User: The target is a bacterial DUF1659 domain-containing protein: MALQSLPYNSRLILRVQIGVQSGNPVLRNRSFNNVKPNAPDEAVYVVAQTLGNLQKYPVVKVVRTNDEELVEV

The starting binder is an antibody Fv: VH: QVELVQSGAEVKKPGESLKISCKGSGYTFDIIWIGWVRQAPGKGLEWMGIINLGNSNTRYSPSFQGQVTISADKSISTAYLQWSSLKASDTAMYYCARDKPLSPDFVLDYWGQGTLVTVSS VL: DIALTQPASVSGSPGQSITISCTGTSSDIGDDSEFSWYQQHPGKAPKLMIYEDSKRPSGVSNRFSGSKSGNTASLTISGLQAEDEADYYCSSEALFGSYVVFGGGTKLTVL

Predicted structure:
Amino acid sequence: MALQSLPYNSRLILRVQIGVQSGNPVLRNRSFNNVKPNAPDEAVYVVAQTLGNLQKYPVVKVVRTNDEELVEV
Amino acid sequence: QVELVQSGAEVKKPGESLKISCKGSGYTFDIIWIGWVRQAPGKGLEWMGIINLGNSNTRYSPSFQGQVTISADKSISTAYLQWSSLKASDTAMYYCARDKPLSPDFVLDYWGQGTLVTVSS
Amino acid sequence: DIALTQPASVSGSPGQSITISCTGTSSDIGDDSEFSWYQQHPGKAPKLMIYEDSKRPSGVSNRFSGSKSGNTASLTISGLQAEDEADYYCSSEALFGSYVVFGGGTKLTVL
């Protein structure tokens, strides 16, 4: 059985710290859905830095999520 | 309680400069942003820009970029809106408002009473 | 520029429910941006009624509810009362958080 992995969707998540409660950071995610699935991580990270400079609160983590369709060939 | 007190009404002529103020009190959060909103007579709300009182980071609506200056003096918890040369079309009510803390978006939860600016010959 | 479109006016009778819509004219409005709603009585400063699409600040009646579907936000006022007669503005962040946009406003008349 041969399988092929077909990228079809990518998202960029900026995790921002909006506060501290009982010594723990309070975090919120900001999601950006229009990431080209084939874009290299380096290019996505440059975009993430640009978007991070627009955020009200500091970005503490950048996450990329990728969805792939598994198809039998 | 959070309170925003704006400077009094202004009557000006075209070409004059003006600086209006918004003094805040009652906040307990480290990061405070103050926004400015214009409302021309009989018209809707227009978001002008916002400033971080602590570090003076500032954002402008494209319609107001280069048209006004937003500044702050954190030592007295005050934000300012300034024109170098007023036009008759600057006649409007100007509100300041506090950005709601602990929301990732800019949201205006407490508003000043407004400063009426009238620019006429 | 990104625009938020609201009807110019809506009306209802006391006790009815009414809904005010707010639609973004660019796909950038409908990404993960969240909507807020403000109430303004004549001669008064605006008051925040809804933030983060559906959350109410302390002191706002639960007769006010907000929702979003795609690029369209809705403010619903149930049990309409005479004091609800006011102008209502939606707002959302534009261009990935660079600035904020208000809708054109909706005048609510209570008949």

Where do they meet?

Model: Every structure and outcome here is computed, and none is measured. Binder residues carry H: for the heavy chain or L: for the light, and target residues have no prefix. Numbering is sequential along each chain, without an antibody scheme.

The site includes strands bearing Val16, Ile18, Val26, Arg28, Arg30 and Phe32, a helix bearing Leu51, Asn53 and Leu54, and a loop from Gln55 to Tyr57. It mixes hydrophobic patches with positive charges. Each round is compared with the parent, the best design so far.

User: Can you tell me whether H:Trp33 to Asn with L:Glu52 to Asp damages the interface?

Model: Yes, predicted binding suffers, so the parent stays. In the parent, H:Trp33 grazes Lys56 and L:Glu52 forms a salt bridge with Arg28. The variant has no reliable pose. The shorter Asp may not reach Arg28, though losing the large Trp ring could also matter.

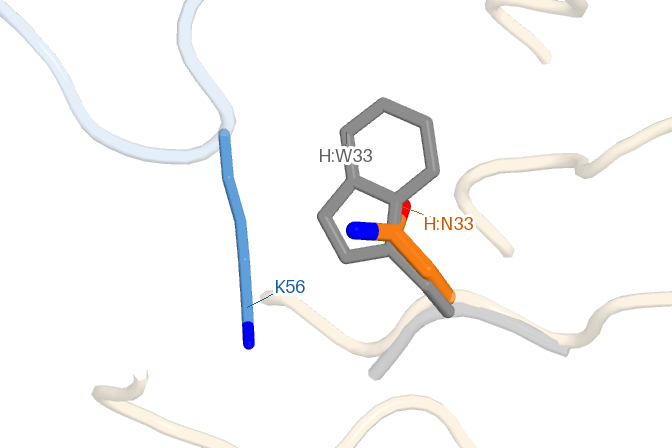
H:Trp33 to Asn near Lys56, laid onto the parent's pose, with the old side chain gray, the new one orange and the target's residues blue. Each close-up shows one of several predicted models, with close polar atoms joined by dashes; some don't hold up in repeat predictions, and the text doesn't count them.

User: How would you describe the impact of H:Leu102 to Met with L:Ser33 to Gly?

Model: Positive, by prediction, and this becomes the parent. H:Leu102 rests against Ile18, whereas Met lies against Val26 and keeps the backbone hydrogen bond to Tyr57. Its longer, flexible side chain may suit this hydrophobic patch. L:33 makes no lasting contact either way, but its share of the gain cannot be separated out.

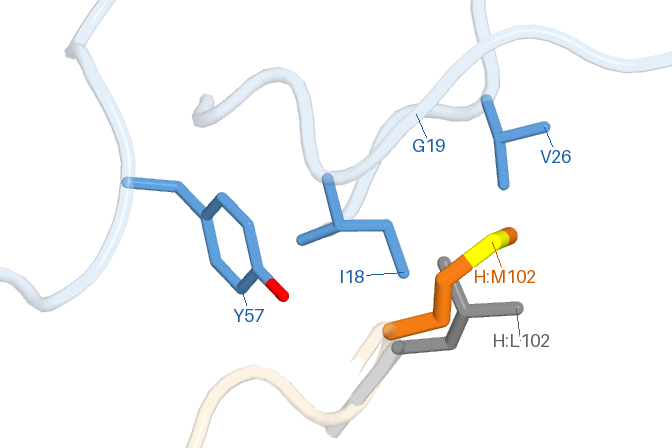
H:Leu102 to Met, with Ile18, Gly19, Val26 and Tyr57.

User: Does H:Lys100 to Arg with L:Asp31 to Asn gain affinity?

Model: No, predicted affinity is about the same, and neither is kept. H:100 hydrogen-bonds to Lys56 through its own backbone, which Arg also does. L:31 only brushes Asn33 before and after, so these conservative replacements seem to disturb little.

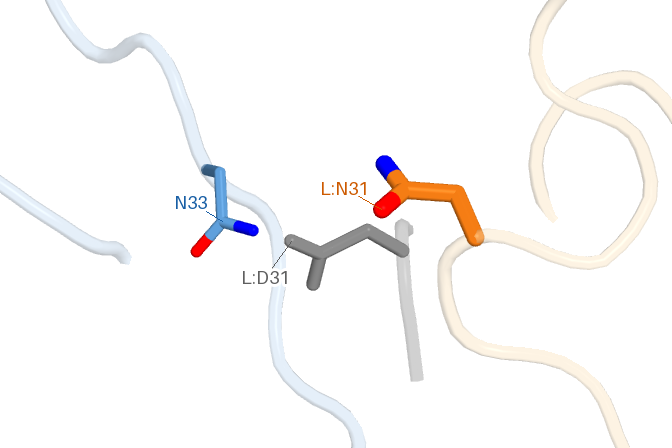
L:Asp31 to Asn, beside Asn33.

User: Is H:Arg59 to Ile with H:Pro104 to Leu likely to be harmful?

Model: Yes, it is predicted to be very harmful, and the parent stands. H:Arg59 lies against Leu54 and hydrogen-bonds to its backbone, while H:Pro104 touches Arg28 and makes a backbone hydrogen bond to Arg30. The variant cannot be placed with confidence. An Ile side chain cannot donate Arg's hydrogen bond, which is one possible cause.

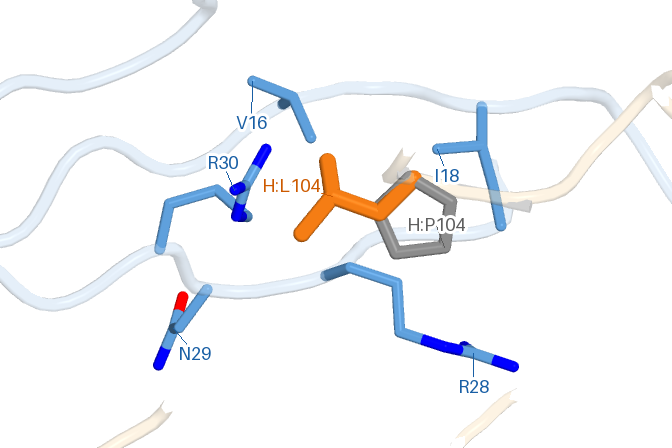
H:Pro104 to Leu, laid onto the parent's pose near Val16, Ile18, Arg28 and Arg30.

User: What would you expect from H:Asp99 to Tyr with H:Asp105 to Ser?

Model: Expect much weaker binding, so both are dropped. The parent has salt bridges from H:Asp99 to Lys56 and from H:Asp105 to Arg30, while the variant finds no convincing pose. Removing both negative charges probably spoils the match to this basic surface.

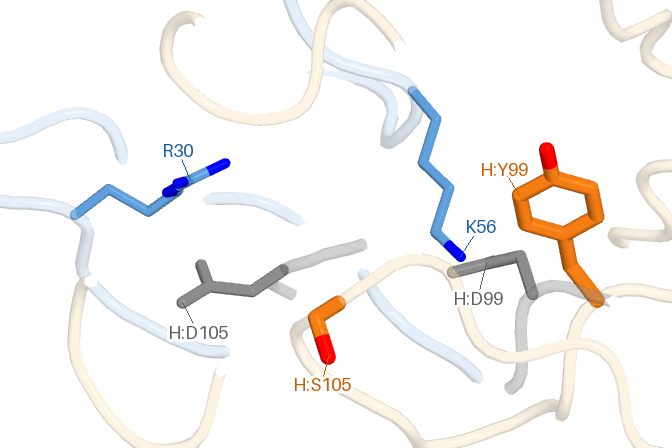
H:Asp105 to Ser and H:Asp99 to Tyr, with Arg30 and Lys56.

User: Does H:Arg59 to Tyr with L:Phe96 to Val damage the interface?

Model: Yes, modelled binding suffers badly, and the parent stays. H:Arg59 holds the backbone of Leu54, and L:Phe96 nestles against Phe32 and Leu51. The variant's placement is uncertain. Val is probably too small to fill the ring's space, and Tyr may not reproduce Arg's hydrogen bonding.

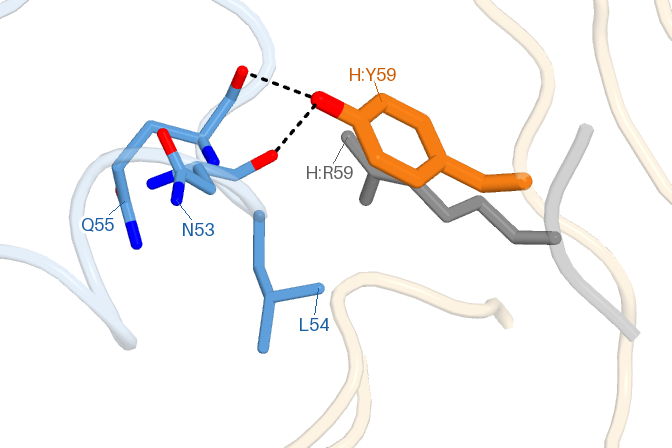
H:Arg59 to Tyr, with Asn53, Leu54 and Gln55.

User: What is the impact of H:Pro104 to Asp with H:Phe106 to Asp?

Model: Strongly negative in the prediction, so neither is kept. H:Pro104 sits against Arg28 and H:Phe106 against Lys56, and no dependable pose emerges after the change. Acids might seem natural partners here, but Arg and Lys also have long hydrocarbon stems, which may need nonpolar neighbours.

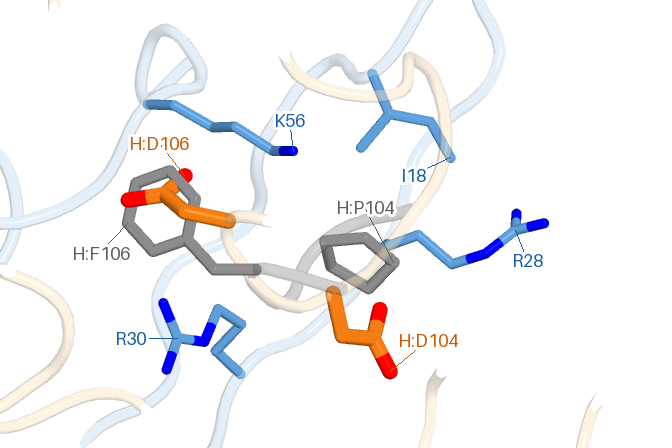
H:Pro104 to Asp and H:Phe106 to Asp, with Ile18, Arg28, Arg30 and Lys56.

User: Does L:Asp53 to Asn with L:Leu95 to Gly gain affinity?

Model: Yes, predicted affinity improves, giving a new parent. Neither original residue steadily touches the target, and afterwards L:Gly95 merely skims Leu54. Nearby, however, L:Phe96 gains a backbone hydrogen bond to Gln55 and L:Ser98 settles against Leu54, while H:Pro104 loses its grip on Arg28 and Arg30. Gly may let the light chain's third loop adjust, although neither replacement is tried alone.

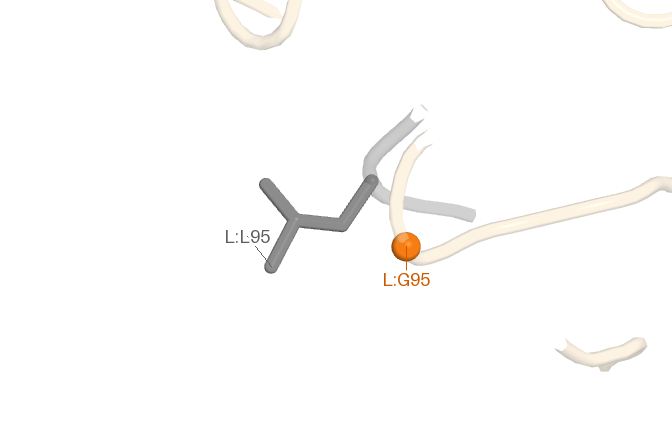
L:Leu95 to Gly, with no target residue close enough to draw.

User: Is H:Arg59 to Thr with H:Pro104 to Tyr likely to be harmful?

Model: Yes, the computed harm is large, and both are discarded. In this parent H:Arg59 hydrogen-bonds to the backbone of Asn53 and Leu54, while H:Pro104 makes only glancing contact. The variant has no trustworthy pose. Thr is probably too short to reach the helix, and Tyr may crowd the strands.

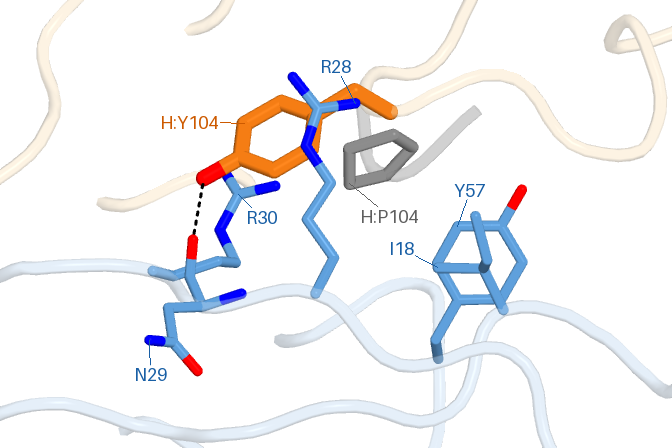
H:Pro104 to Tyr, with Ile18, Arg28, Arg30 and Tyr57.

User: What would you expect from H:Asp99 to Tyr with L:Glu93 to Gln?

Model: Expect far weaker binding, so the parent remains. The replacements remove the charges that pair H:Asp99 with Lys56 and L:Glu93 with Arg30, and no clear pose results. Both rounds containing H:Tyr99 fare badly, which suggests that the Asp matters without isolating it.

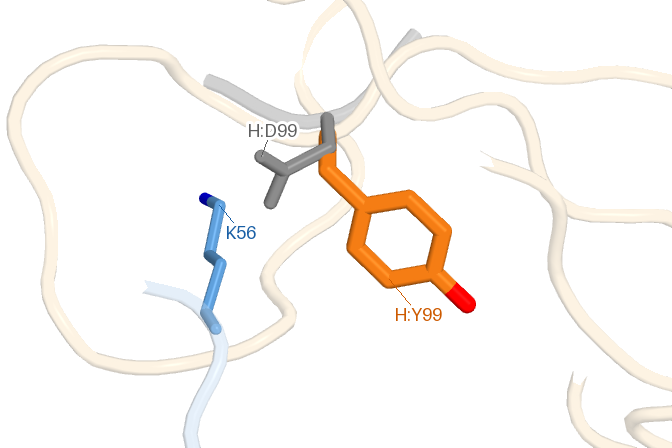
H:Asp99 to Tyr, beside Lys56.

User: Does H:Arg59 to Ile alone damage the interface?

Model: Yes, predicted binding suffers greatly, and Arg stays. It lies against Leu54 and hydrogen-bonds to the backbone of Asn53 and Leu54, whereas with Ile the binder cannot be reliably positioned. This loss belongs to a single replacement. The end of a helix typically exposes carbonyl oxygens that suit a long, positive donor, which would also fit the results with Tyr and Thr.

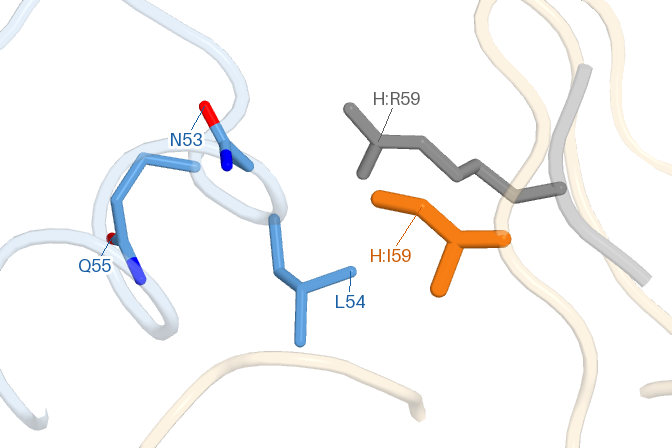
H:Arg59 to Ile, with Asn53, Leu54 and Gln55.

User: How would you describe the impact of H:Pro104 to Ile with L:Ser98 to Tyr?

Model: Positive, as modelled, and both enter the parent. Where Pro hardly meets the target, H:Ile104 fits against Val16, Arg28 and Arg30 and restores the backbone hydrogen bond to Arg30. L:Tyr98 rests on Leu54, as Ser does.

Elsewhere, H:Met102 reaches Ile18, L:Asp32 bonds to the backbone of Ser31, and Arg28 gains a salt bridge with L:Glu34 while losing its like-charged neighbour L:Lys55. H:Arg59 gives up its Asn53 bond and its packing against Leu54. Ile plausibly fills the space over the strands better, but Tyr may contribute. The earlier Leu and Tyr at H:104 come paired with the loss of H:Arg59, so they say little about size.

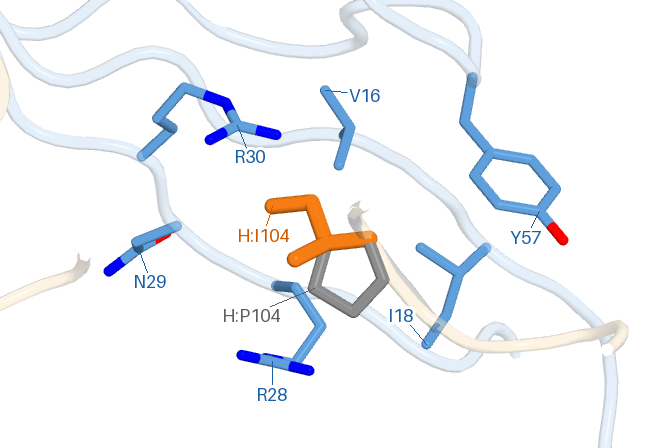
H:Pro104 to Ile, with Val16, Ile18, Arg28 and Arg30.

User: Is L:Glu93 to Arg a gain-of-affinity replacement?

Model: Yes, computed affinity improves, and it is carried forward. In this parent, L:Glu93 has only faint contact with Arg30. The new Arg packs against Arg30 despite their like charges. L:Phe96 gains a backbone hydrogen bond to Arg30, and L:Tyr98 bonds backbone to backbone with Leu54, while Arg30 loses its bond to H:Ile104 and its salt bridge with H:Asp105. Arginines can stack, which may help, but these traded contacts do not clearly explain the gain.

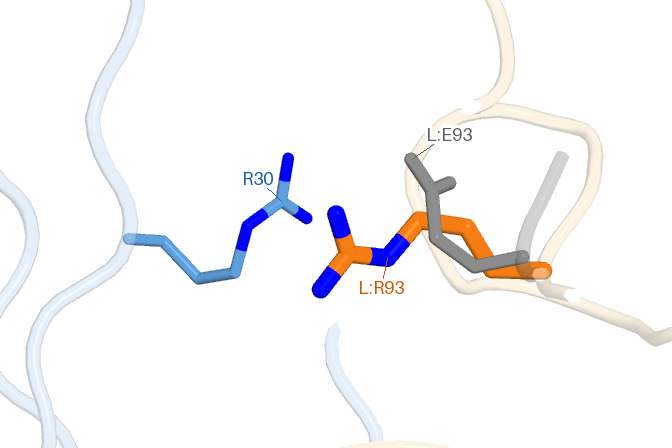
L:Glu93 to Arg, beside Arg30.

User: Is H:Met102 to Gln with H:Phe106 to Gln likely to be harmful?

Model: Yes, it is predicted to be severely harmful, and the parent stands. H:Gln102 keeps the backbone bond to Tyr57 but loses Met's packing against Ile18 and Val26. H:Gln106 scarcely reaches Lys56, which Phe lies against. L:Asp32 gains contact with Arg30, but the polar amides seem poor substitutes for hydrophobic side chains.

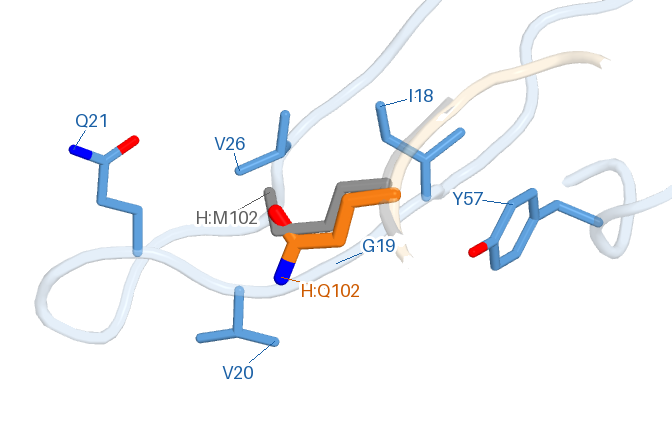
H:Met102 to Gln, with Ile18, Val26 and Tyr57 among the target residues drawn.

User: What would you expect from H:Met102 to Thr alone?

Model: Expect weaker binding, so Met stays. Again the Tyr57 bond survives and L:Asp32 meets Arg30, but the contacts with Ile18 and Val26 vanish. Thr is probably too short to span that patch.

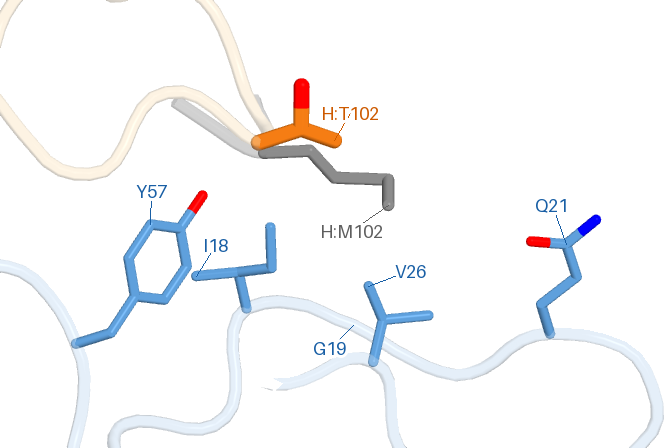
H:Met102 to Thr, with Ile18, Gln21, Val26 and Tyr57.

User: Does H:Lys100 to Trp with L:Tyr98 to Ile damage the interface?

Model: Yes, modelled binding falls sharply, and neither is kept. In the parent, the backbone of H:Lys100 bonds to Lys56, and L:Tyr98 both packs against and bonds to Leu54. The variant yields no credible pose. Bulky Trp or branched Ile might distort these loops, but the cause is unresolved.

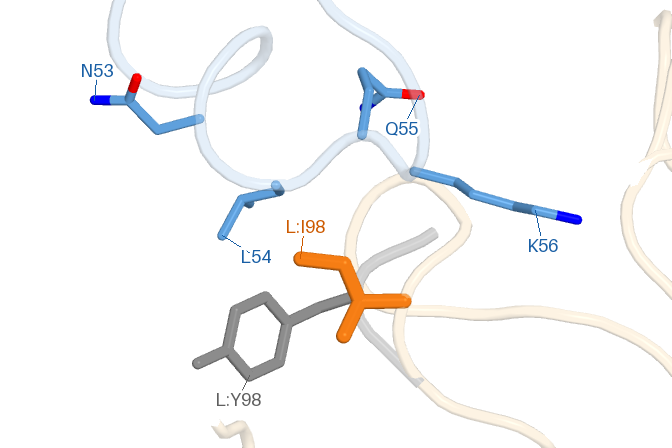
L:Tyr98 to Ile, laid onto the parent's pose near Asn53, Leu54, Gln55 and Lys56.

User: What is the impact of H:Met102 to Gly with L:Gly97 to Glu?

Model: Strongly negative, by prediction, so the parent stays. H:Gly102 keeps the Tyr57 bond but has no side chain for Ile18 and Val26. L:97 touches the target only lightly either way, yet L:Phe96 loses its Arg30 bond and Leu54 packing, and H:Arg59 loses a bond to the backbone of Gln55. H:Asp99 gains packing against Lys56 and H:Asp105 regains its Arg30 salt bridge, apparently without making up the loss.

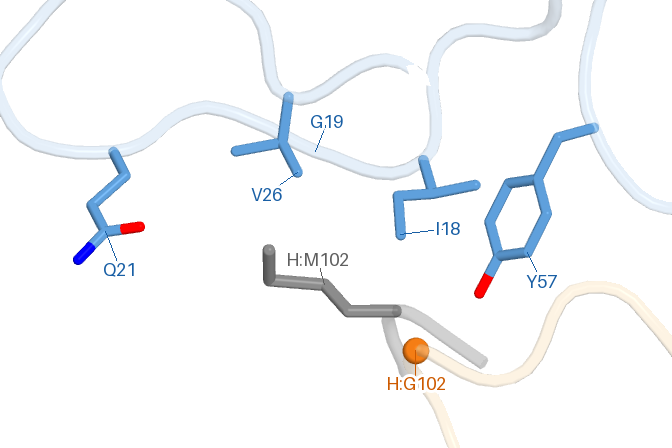
H:Met102 to Gly, with Ile18, Gln21, Val26 and Tyr57.

User: Which design is best overall, and what does this target want?

Model: The best is the parent formed when L:Glu93 becomes Arg: VH: QVELVQSGAEVKKPGESLKISCKGSGYTFDIIWIGWVRQAPGKGLEWMGIINLGNSNTRYSPSFQGQVTISADKSISTAYLQWSSLKASDTAMYYCARDKPMSIDFVLDYWGQGTLVTVSS VL: DIALTQPASVSGSPGQSITISCTGTSSDIGDDGEFSWYQQHPGKAPKLMIYENSKRPSGVSNRFSGSKSGNTASLTISGLQAEDEADYYCSSRAGFGYYVVFGGGTKLTVL

It also carries H:Met102, H:Ile104, L:Gly33, L:Asn53, L:Gly95 and L:Tyr98. It is predicted to bind far better than the starting design, with moderate confidence in the interface.

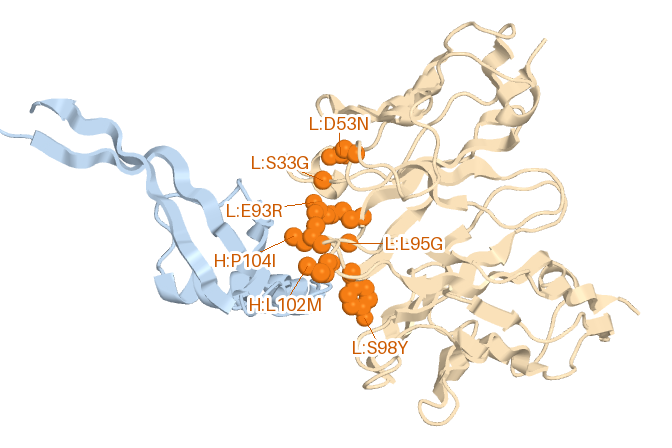
The whole final complex, with the target pale blue, the binder pale orange and side chains that differ from the start as orange spheres.

The predictions favor a long, positive hydrogen-bond donor at H:59 for the backbone around Leu54, a long hydrophobic side chain at H:102 across Ile18 and Val26, and, in this setting, Arg at L:93 against Arg30. Single replacements support each of these.

Paired replacements suggest, less firmly, an acid at H:99 and an aromatic ring at H:106 for Lys56, Ile at H:104 over Val16 and the arginines, Phe at L:96 against Phe32 and the helix, and Tyr at L:98 on Leu54, with a flexible Gly at L:95.

The predictions disfavor giving up H:Arg59, putting short or polar residues at H:102, and removing the acids at H:99 and H:105 together. They also argue against adding acids merely because the site is basic, since its Arg and Lys residues appear to need nonpolar packing as well as charge partners.